The target is an HTH arsR-type domain-containing protein from Actinomycetota.

Target sequence: MPSTHSVEDILGNRSRIRVLRVLNGVSVPLNAAQIARRTTLSKPAVATALDDLIEMGLVGFSPIGRATAYWIIHENIYVQEIVKPLFEFELEVPDILESDLKKVFCTDSVSVILFGSYARGDQRRDSDIDVIVVGADEAAKERLQETYLQQSRELTSRYGAPISVIAYSLAEAAGLRDRSPAFYGELRKDGLVVSGLAPYEWKWDDKQANNQDGVGA

Starting minibinder sequence: SKAEEIYELILKEFERFIPEAYENLNEWFEDDGDDEDDEEYGKNAAQLLIVYFQYFFPFLRYEVRRFLRR

In silico complex, binder last:
């Protein structure tokens, strides 16, 4: 019988988790230098993690010249039932968040944009989840602000991070390129369109302002 | 059909694998600083490519089995 592995053995070491994530995320075996670069770990830390993972039967290896190829053993039951589901969930969270934000804000909005560190994928433990919501007019903007106040606590609990919402009217959003060109540039480069118009589609015509009924063109 | 869905899964996995294998093969010998002669380079590259497929086929088999269980 193969030895039983505890969750602590597999998941109790940061270097081991980072190595597993990299090996699980590739379609080809990697050598130690490639792993060190992709995990941002020292070569000694990678070597120790690989030795542990090989001993556990989670990682295979083959010498190739002066280097060694390493890979995750897909057939291993702990890989199948713990490692792969864990990292698959990490990849699914952004889609779940976007779906939740769409459900919460789409009724009164013409645009919902994720931005900031979360949109770039470089969020830290204390990062807010930054969201722009655009209403067709001032009344829709106010309803979006009320929706945020009503939903903020539940969303924060669900994701373990505060949701920071900036609400604009379409007129305000359309002027953002001129008022705050650096911020607008960030939205164009990194913003994730959750629902509705992209930032380059935010357009407002002063002639339409007095006739806007919220169903817009 | 299930056969069409399995075929599309296999195609998707190959479309991911081939470019990654090409890029990784290049990175492997560049990062190793391997200055071996052409014969040794060719031997090591061929062995690495064999290992790539030896890794890829069990992964593909796992993905097909997982698909059939859902």
């Amino acid at each position: 019988m193969p030895s039983t592995h505890s969750v602590e053995d597999i998941l109790g070491n940061r270097s081991r988790i980072r190595v597993l994530r990299v090996l699980n995320g590739v379609s080809v075996p990697l050598n130690a230098a490639q792993i060190a670069r992709r995990t941002t770990l020292s070569k000694p830390a990678v070597a120790t993690a690989l030795d542990d993972l090989i001993e556990m039967g989670l990682v295979g290896f083959s010498p190739i010249g002066r280097a060694t190829a390493y890979w995750i053993i897909h057939e291993n039951i702990y890989v199948q039932e713990i490692v792969k589901p864990l990292f698959e969930f990490e990849l699914e969270v952004p889609d779940i968040l976007e779906s939740d934000l769409k459900k919460v804000f789409c009724t009164d909005s013409v645009s919902v944009i994720l931005f900031g560190s979360y949109a770039r994928g470089d969020q830290r433990r204390d990062s807010d989840i930054d969201v722009i919501v655009v209403g067709a007019d001032e009344a829709a903007k106010e309803r979006l602000q009320e929706t945020y106040l009503q939903q903020s606590r539940e969303l924060t609990s669900r994701y373990g991070a505060p949701i920071s919402v900036i609400a604009y009217s379409l007129a305000e959003a359309a002027g953002l390129r001129d008022r705050s060109p650096a911020f607008y540039g960030e939205l164009r480069k990194d913003g994730l369109v959750v629902s509705g118009l992209a930032p380059y589609e935010w357009k407002w015509d002063d002639k339409q302002a007095n006739n806007q009924d919220g169903v817009g063109a | 059909s299930k056969a069409e869905e399995i075929y599309e899964l296999i195609l998707k996995e190959f479309e991911r694998f081939i470019p990654e294998a090409y890029e990784n093969l290049n990175e492997w010998f560049e990062d190793d600083g391997d200055d071996e002669d052409d014969e040794e380079y060719g031997k090591n590259a061929a062995q690495l490519l064999i290992v790539y497929f030896q890794y890829f086929f069990p992964f593909l088999r796992y993905e097909v089995r997982r698909f059939l269980r859902r």

Every structure and effect on binding below is a computed prediction, not a measurement.

## Mutant 1

Problem: Binder F17 rests on target S27 and V28, binder E27 forms salt bridges with target R37 and R38, and binder Y55 lies along target S27–P29, W71 and H74. What do F17M, E27P and Y55I do together?

Solution: They are predicted to destabilize the complex greatly, leaving no reliable binding mode. Losing aromatic rings, losing a charge and putting proline in a helix could each contribute. The starting design stays.

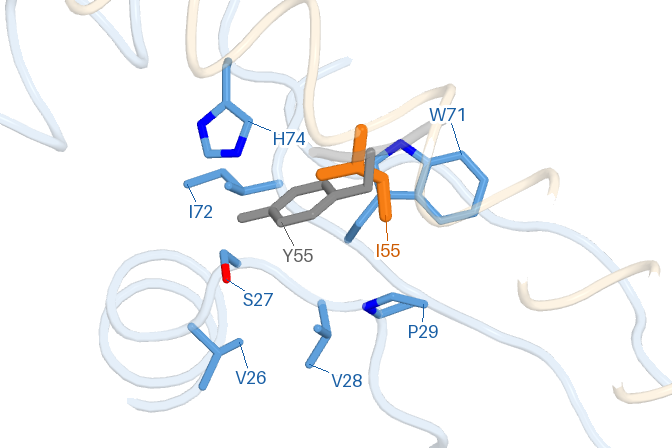
Y55I near target V26–P29, W71, I72 and H74, with the old side chain gray, the new one orange and target residues blue. Only one of the repeated predictions is pictured each time, with dashes for its possible hydrogen bonds; the text follows the consensus of the predictions, so the two can differ.

## Mutant 2

Problem: Binder W28, in the first helix, contacts target L30, N31, I64 and A67–A69. What happens with W28Y?

Solution: The substitution is predicted to stabilize the complex, making this the best design so far. Tyrosine keeps most of the packing and hydrogen bonds to the target backbone at I64, A67 and T68. Its hydroxyl probably satisfies backbone groups that tryptophan only covered.

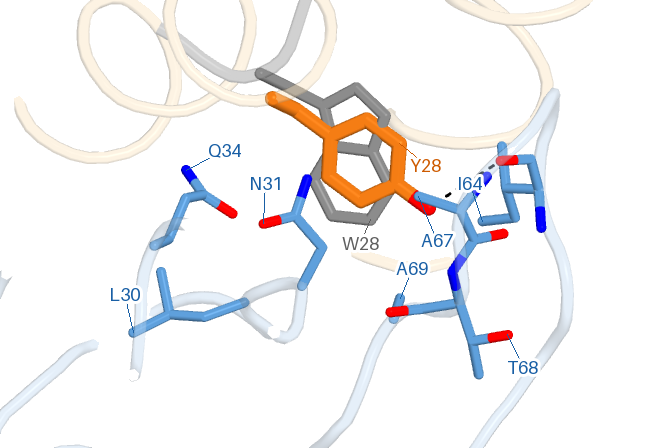
W28Y among target L30, N31, Q34, I64 and A67–A69.

## Mutant 3

Problem: Binder R16 hydrogen bonds to target G25 and S27, binder F17 contacts target S27 and V28, and binder D31 grazes target A33. How do R16Y, F17L and D31L fare?

Solution: The trio is predicted to destabilize the complex severely and is dropped. Y16 loses arginine's hydrogen bonds, L17 no longer reaches target V28, and L31 only brushes the target. A looser hold on the target's G25–V28 stretch may be responsible.

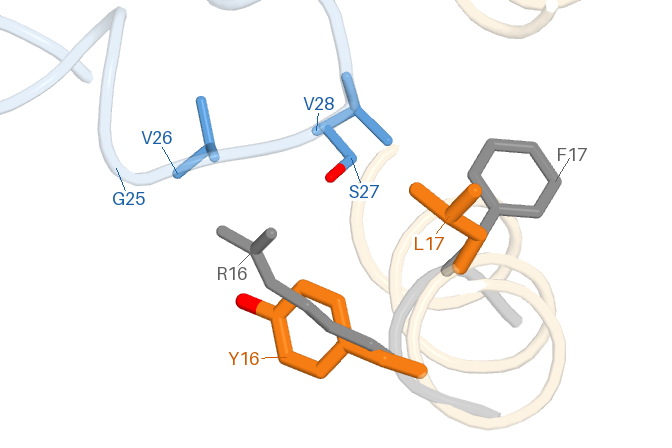
R16Y and F17L beside target G25–V28.

## Mutant 4

Problem: Binder N24 touches target V28 and hydrogen bonds to target Q34 and R38. What does N24Y change?

Solution: A large destabilization is predicted, so N24 stays. Tyrosine trades those bonds for one to the backbone of target P29, while binder R16 and F17 lose contact with target S27. Accommodating tyrosine may shift the first helix.

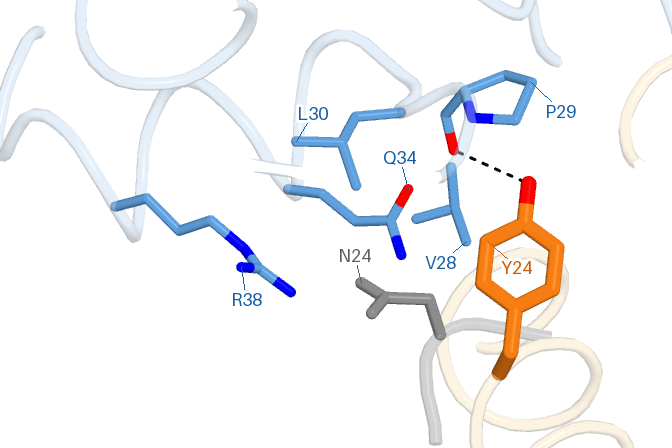
N24Y near target V28–L30, Q34 and R38.

## Mutant 5

Problem: What about N24F, replacing the same link to target V28, Q34 and R38?

Solution: Predicted stability is about unchanged, and the substitution is not kept. Phenylalanine nestles against target V26, V28, L30 and R38, perhaps making up for the lost side-chain hydrogen bonds. This suggests tyrosine's difficulty is its hydroxyl rather than its ring.

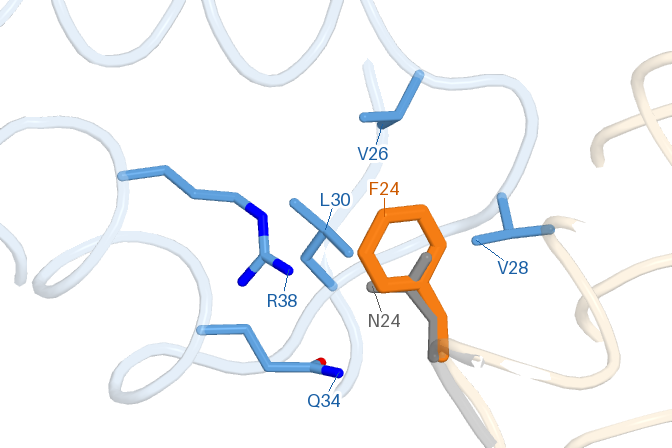
N24F with target V26, V28, L30, Q34 and R38.

## Mutant 6

Problem: Binder E20 touches target V26 and hydrogen bonds to the side chain and backbone of target S27. How does E20D compare?

Solution: The complex is predicted to be about as stable, so E20 remains. The shorter aspartate gives up V26 but keeps the bonds to S27, which seem to matter more.

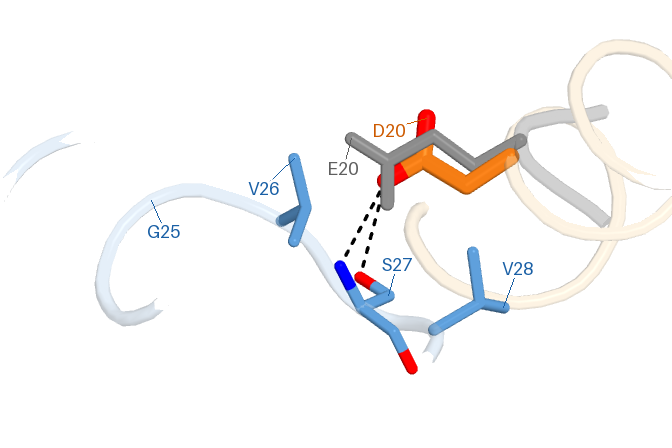
E20D beside target G25–V28.

## Mutant 7

Problem: Binder G33 sits in a loop, without lasting target contact. What does G33S do?

Solution: It is predicted to be neutral and is left out. Serine also stays clear of the target, and binder D32 loses its backbone hydrogen bond to target R66 at no apparent cost.

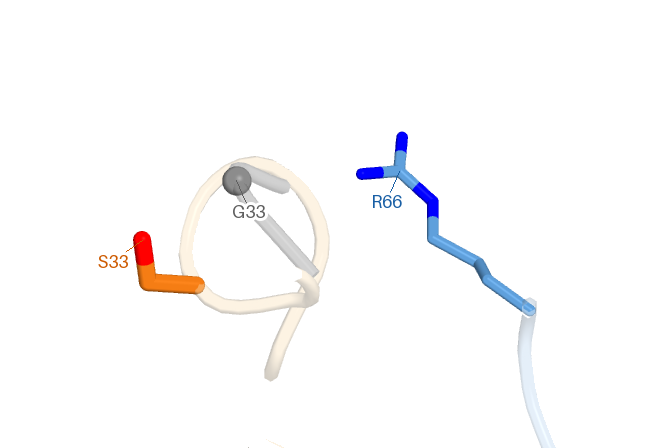
G33S and target R66.

## Mutant 8

Problem: Binder D31 only skims target A33. What is the effect of D31N?

Solution: Little change in stability is predicted, and D31 stays. Asparagine makes no persistent contact, so the negative charge appears dispensable.

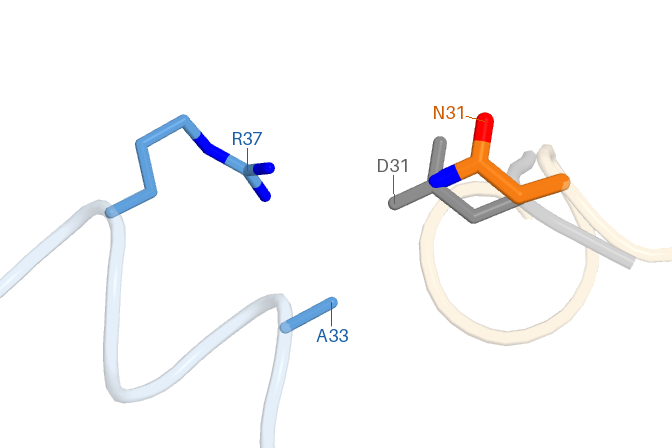
D31N near target A33 and R37.

## Mutant 9

Problem: Binder F56, in the second helix, has no consistent target contact. What follows from F56Q?

Solution: This mutant is predicted to destabilize the complex and is discarded, even though glutamine hydrogen bonds to the backbone of target S27. The contacts don't explain this; phenylalanine may support the binder's own fold.

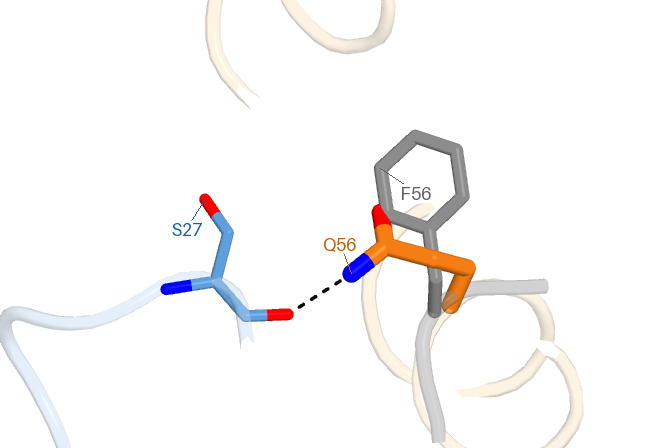
F56Q and target S27.

## Mutant 10

Problem: Back at binder D31, on the fringe of target A33, what does D31L do alone?

Solution: Predicted stability holds level, and D31 is retained. Leucine leans on target A33 and Q34 without evident benefit. That points toward R16Y or F17L as the trouble in mutant 3.

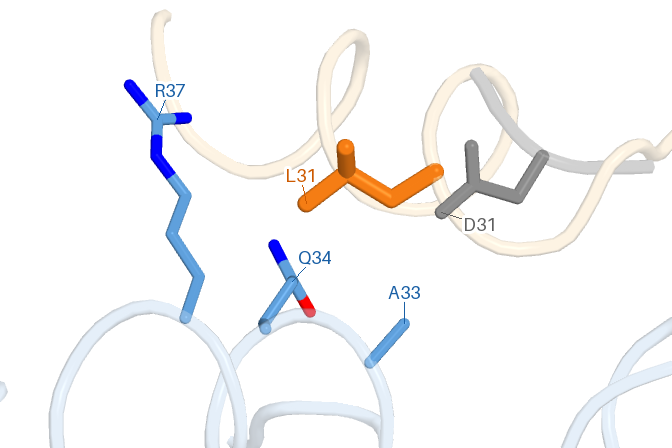
D31L near target A33, Q34 and R37.

## Mutant 11

Problem: Binder F59 rests against target H74. How does F59L fare?

Solution: The prediction is essentially a tie, so F59 stays. Leucine still meets H74 and also reaches target S27, suggesting that this spot needs no aromatic ring.

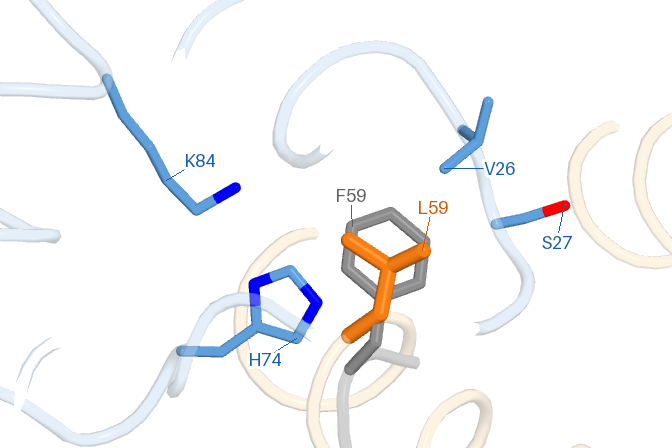
F59L with target V26, S27, H74 and K84.

## Mutant 12

Problem: Binder Y52 covers target V28 and P29. What happens with Y52L?

Solution: It is predicted to destabilize the complex sharply and is rejected. Leucine touches the same residues, but binder N24 loses hydrogen bonds to target Q34 and R38. Tyrosine's broad ring may help position the neighboring helix.

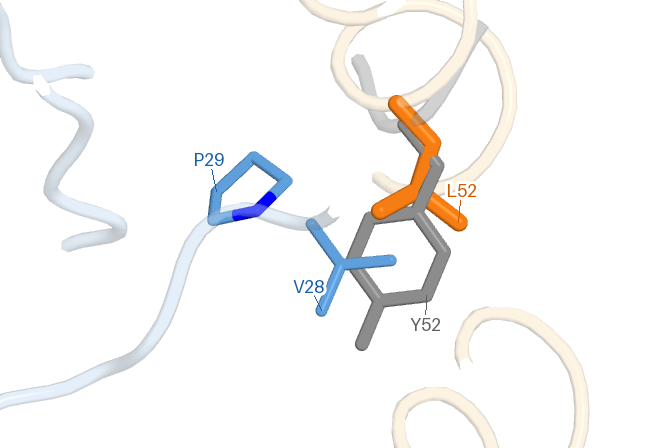
Y52L against target V28 and P29.

## Mutant 13

Problem: Binder E20 hydrogen bonds to target S27, binder A21 grazes target V28, and binder Y52 lies on target V28 and P29. What do E20I, A21V and Y52R do?

Solution: Together they are predicted to destabilize the complex, and none is kept. I20 cannot make side-chain hydrogen bonds, V21 has no stable contact, and R52 reaches V28 and P29 without a ring. Any of these could contribute.

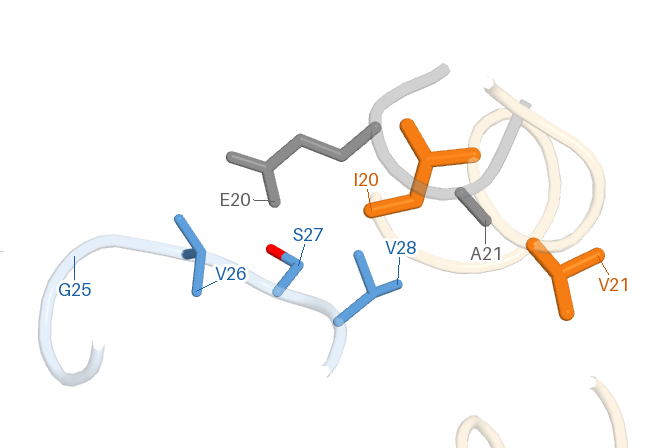
E20I and A21V beside target G25–V28.

## Mutant 14

Problem: Binder V51 sits against target I64 and W71. What is the result of V51F?

Solution: The predicted complex is less stable, so V51 remains. Phenylalanine adds contact with target P29, but binder Y28 loses target T68 and binder Y55 loses target I72. The larger side chain probably pushes these neighbors away.

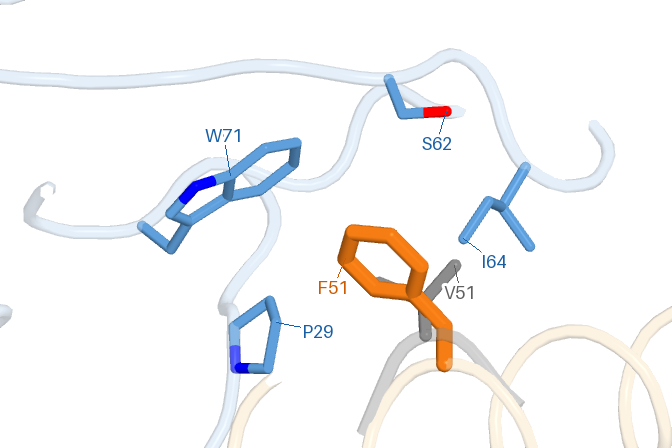
V51F among target P29, S62, I64 and W71.

## Mutant 15

Problem: Binder F17 lies over target S27 and V28. How does F17D compare?

Solution: Strong destabilization is predicted, and F17 stays. Aspartate hardly reaches S27, and binder R16 and E20 lose hydrogen bonds nearby. A small charged group is likely a poor cover for valine.

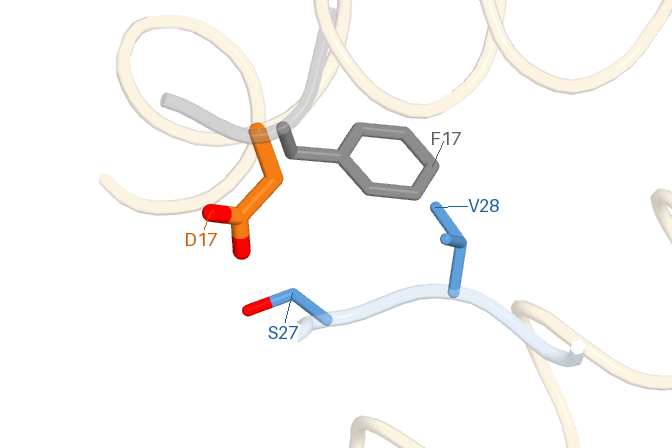
F17D beside target S27 and V28.

## Mutant 16

Problem: Binder N24 contacts target V28, Q34 and R38, binder P58 brushes target E75, and binder R69 has no lasting contact. What do N24F, P58V and R69K do together?

Solution: They are predicted to stabilize the complex, and all are kept. F24 settles against target V26, V28, L30 and R38, V58 meets target E75, and K69 grazes target E81. Binder E63 gains a salt bridge with target K84.

N24F alone was neutral, so the other substitutions or the combination probably matter. Removing proline may regularize the second helix, but no mutant isolates that.

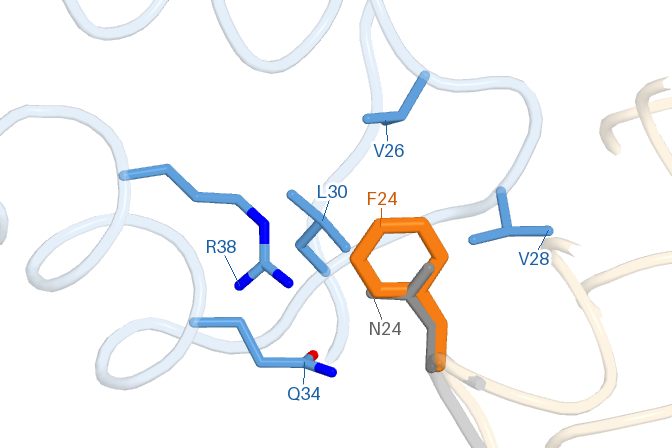
N24F among target V26, V28, L30, Q34 and R38.

## What the predictions favor

The best design overall carries N24F, W28Y, P58V and R69K, and is predicted to form a far more stable complex than the starting design.

Final sequence: SKAEEIYELILKEFERFIPEAYEFLNEYFEDDGDDEDDEEYGKNAAQLLIVYFQYFFVFLRYEVRRFLKR

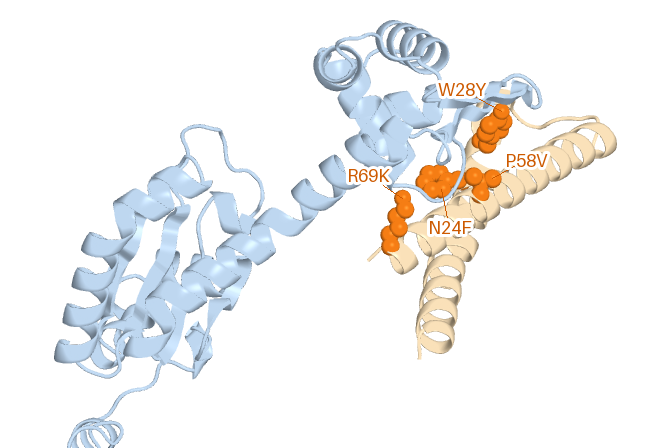
The final complex, with the target pale blue, the binder pale orange and side chains that differ from the start as orange spheres.

The predictions favor aromatic cover for the target's S27–P29 loop, supplied by binder F17, Y52 and Y55. Binder position 28 favors tyrosine, which combines packing with hydrogen bonds to the target backbone around I64–A69. Position 51 suits a compact hydrophobic side chain against target I64 and W71, while position 24 accepts asparagine or phenylalanine.

Polar contacts frame this center. Binder R16 bonds to target G25, and either acid at binder position 20 bonds to target S27. Binder E27 pairs with target R37 and R38, binder E63 with target K84, and binder R66 with target E88, though these salt bridges were not tested individually. Binder positions 31, 33 and 59 tolerate the substitutions tried.

The predictions argue against removing the rings at binder positions 17, 52 or 56, placing tyrosine at 24, or crowding 51 with phenylalanine. On this target, a new contact can come at the cost of its neighbors' contacts.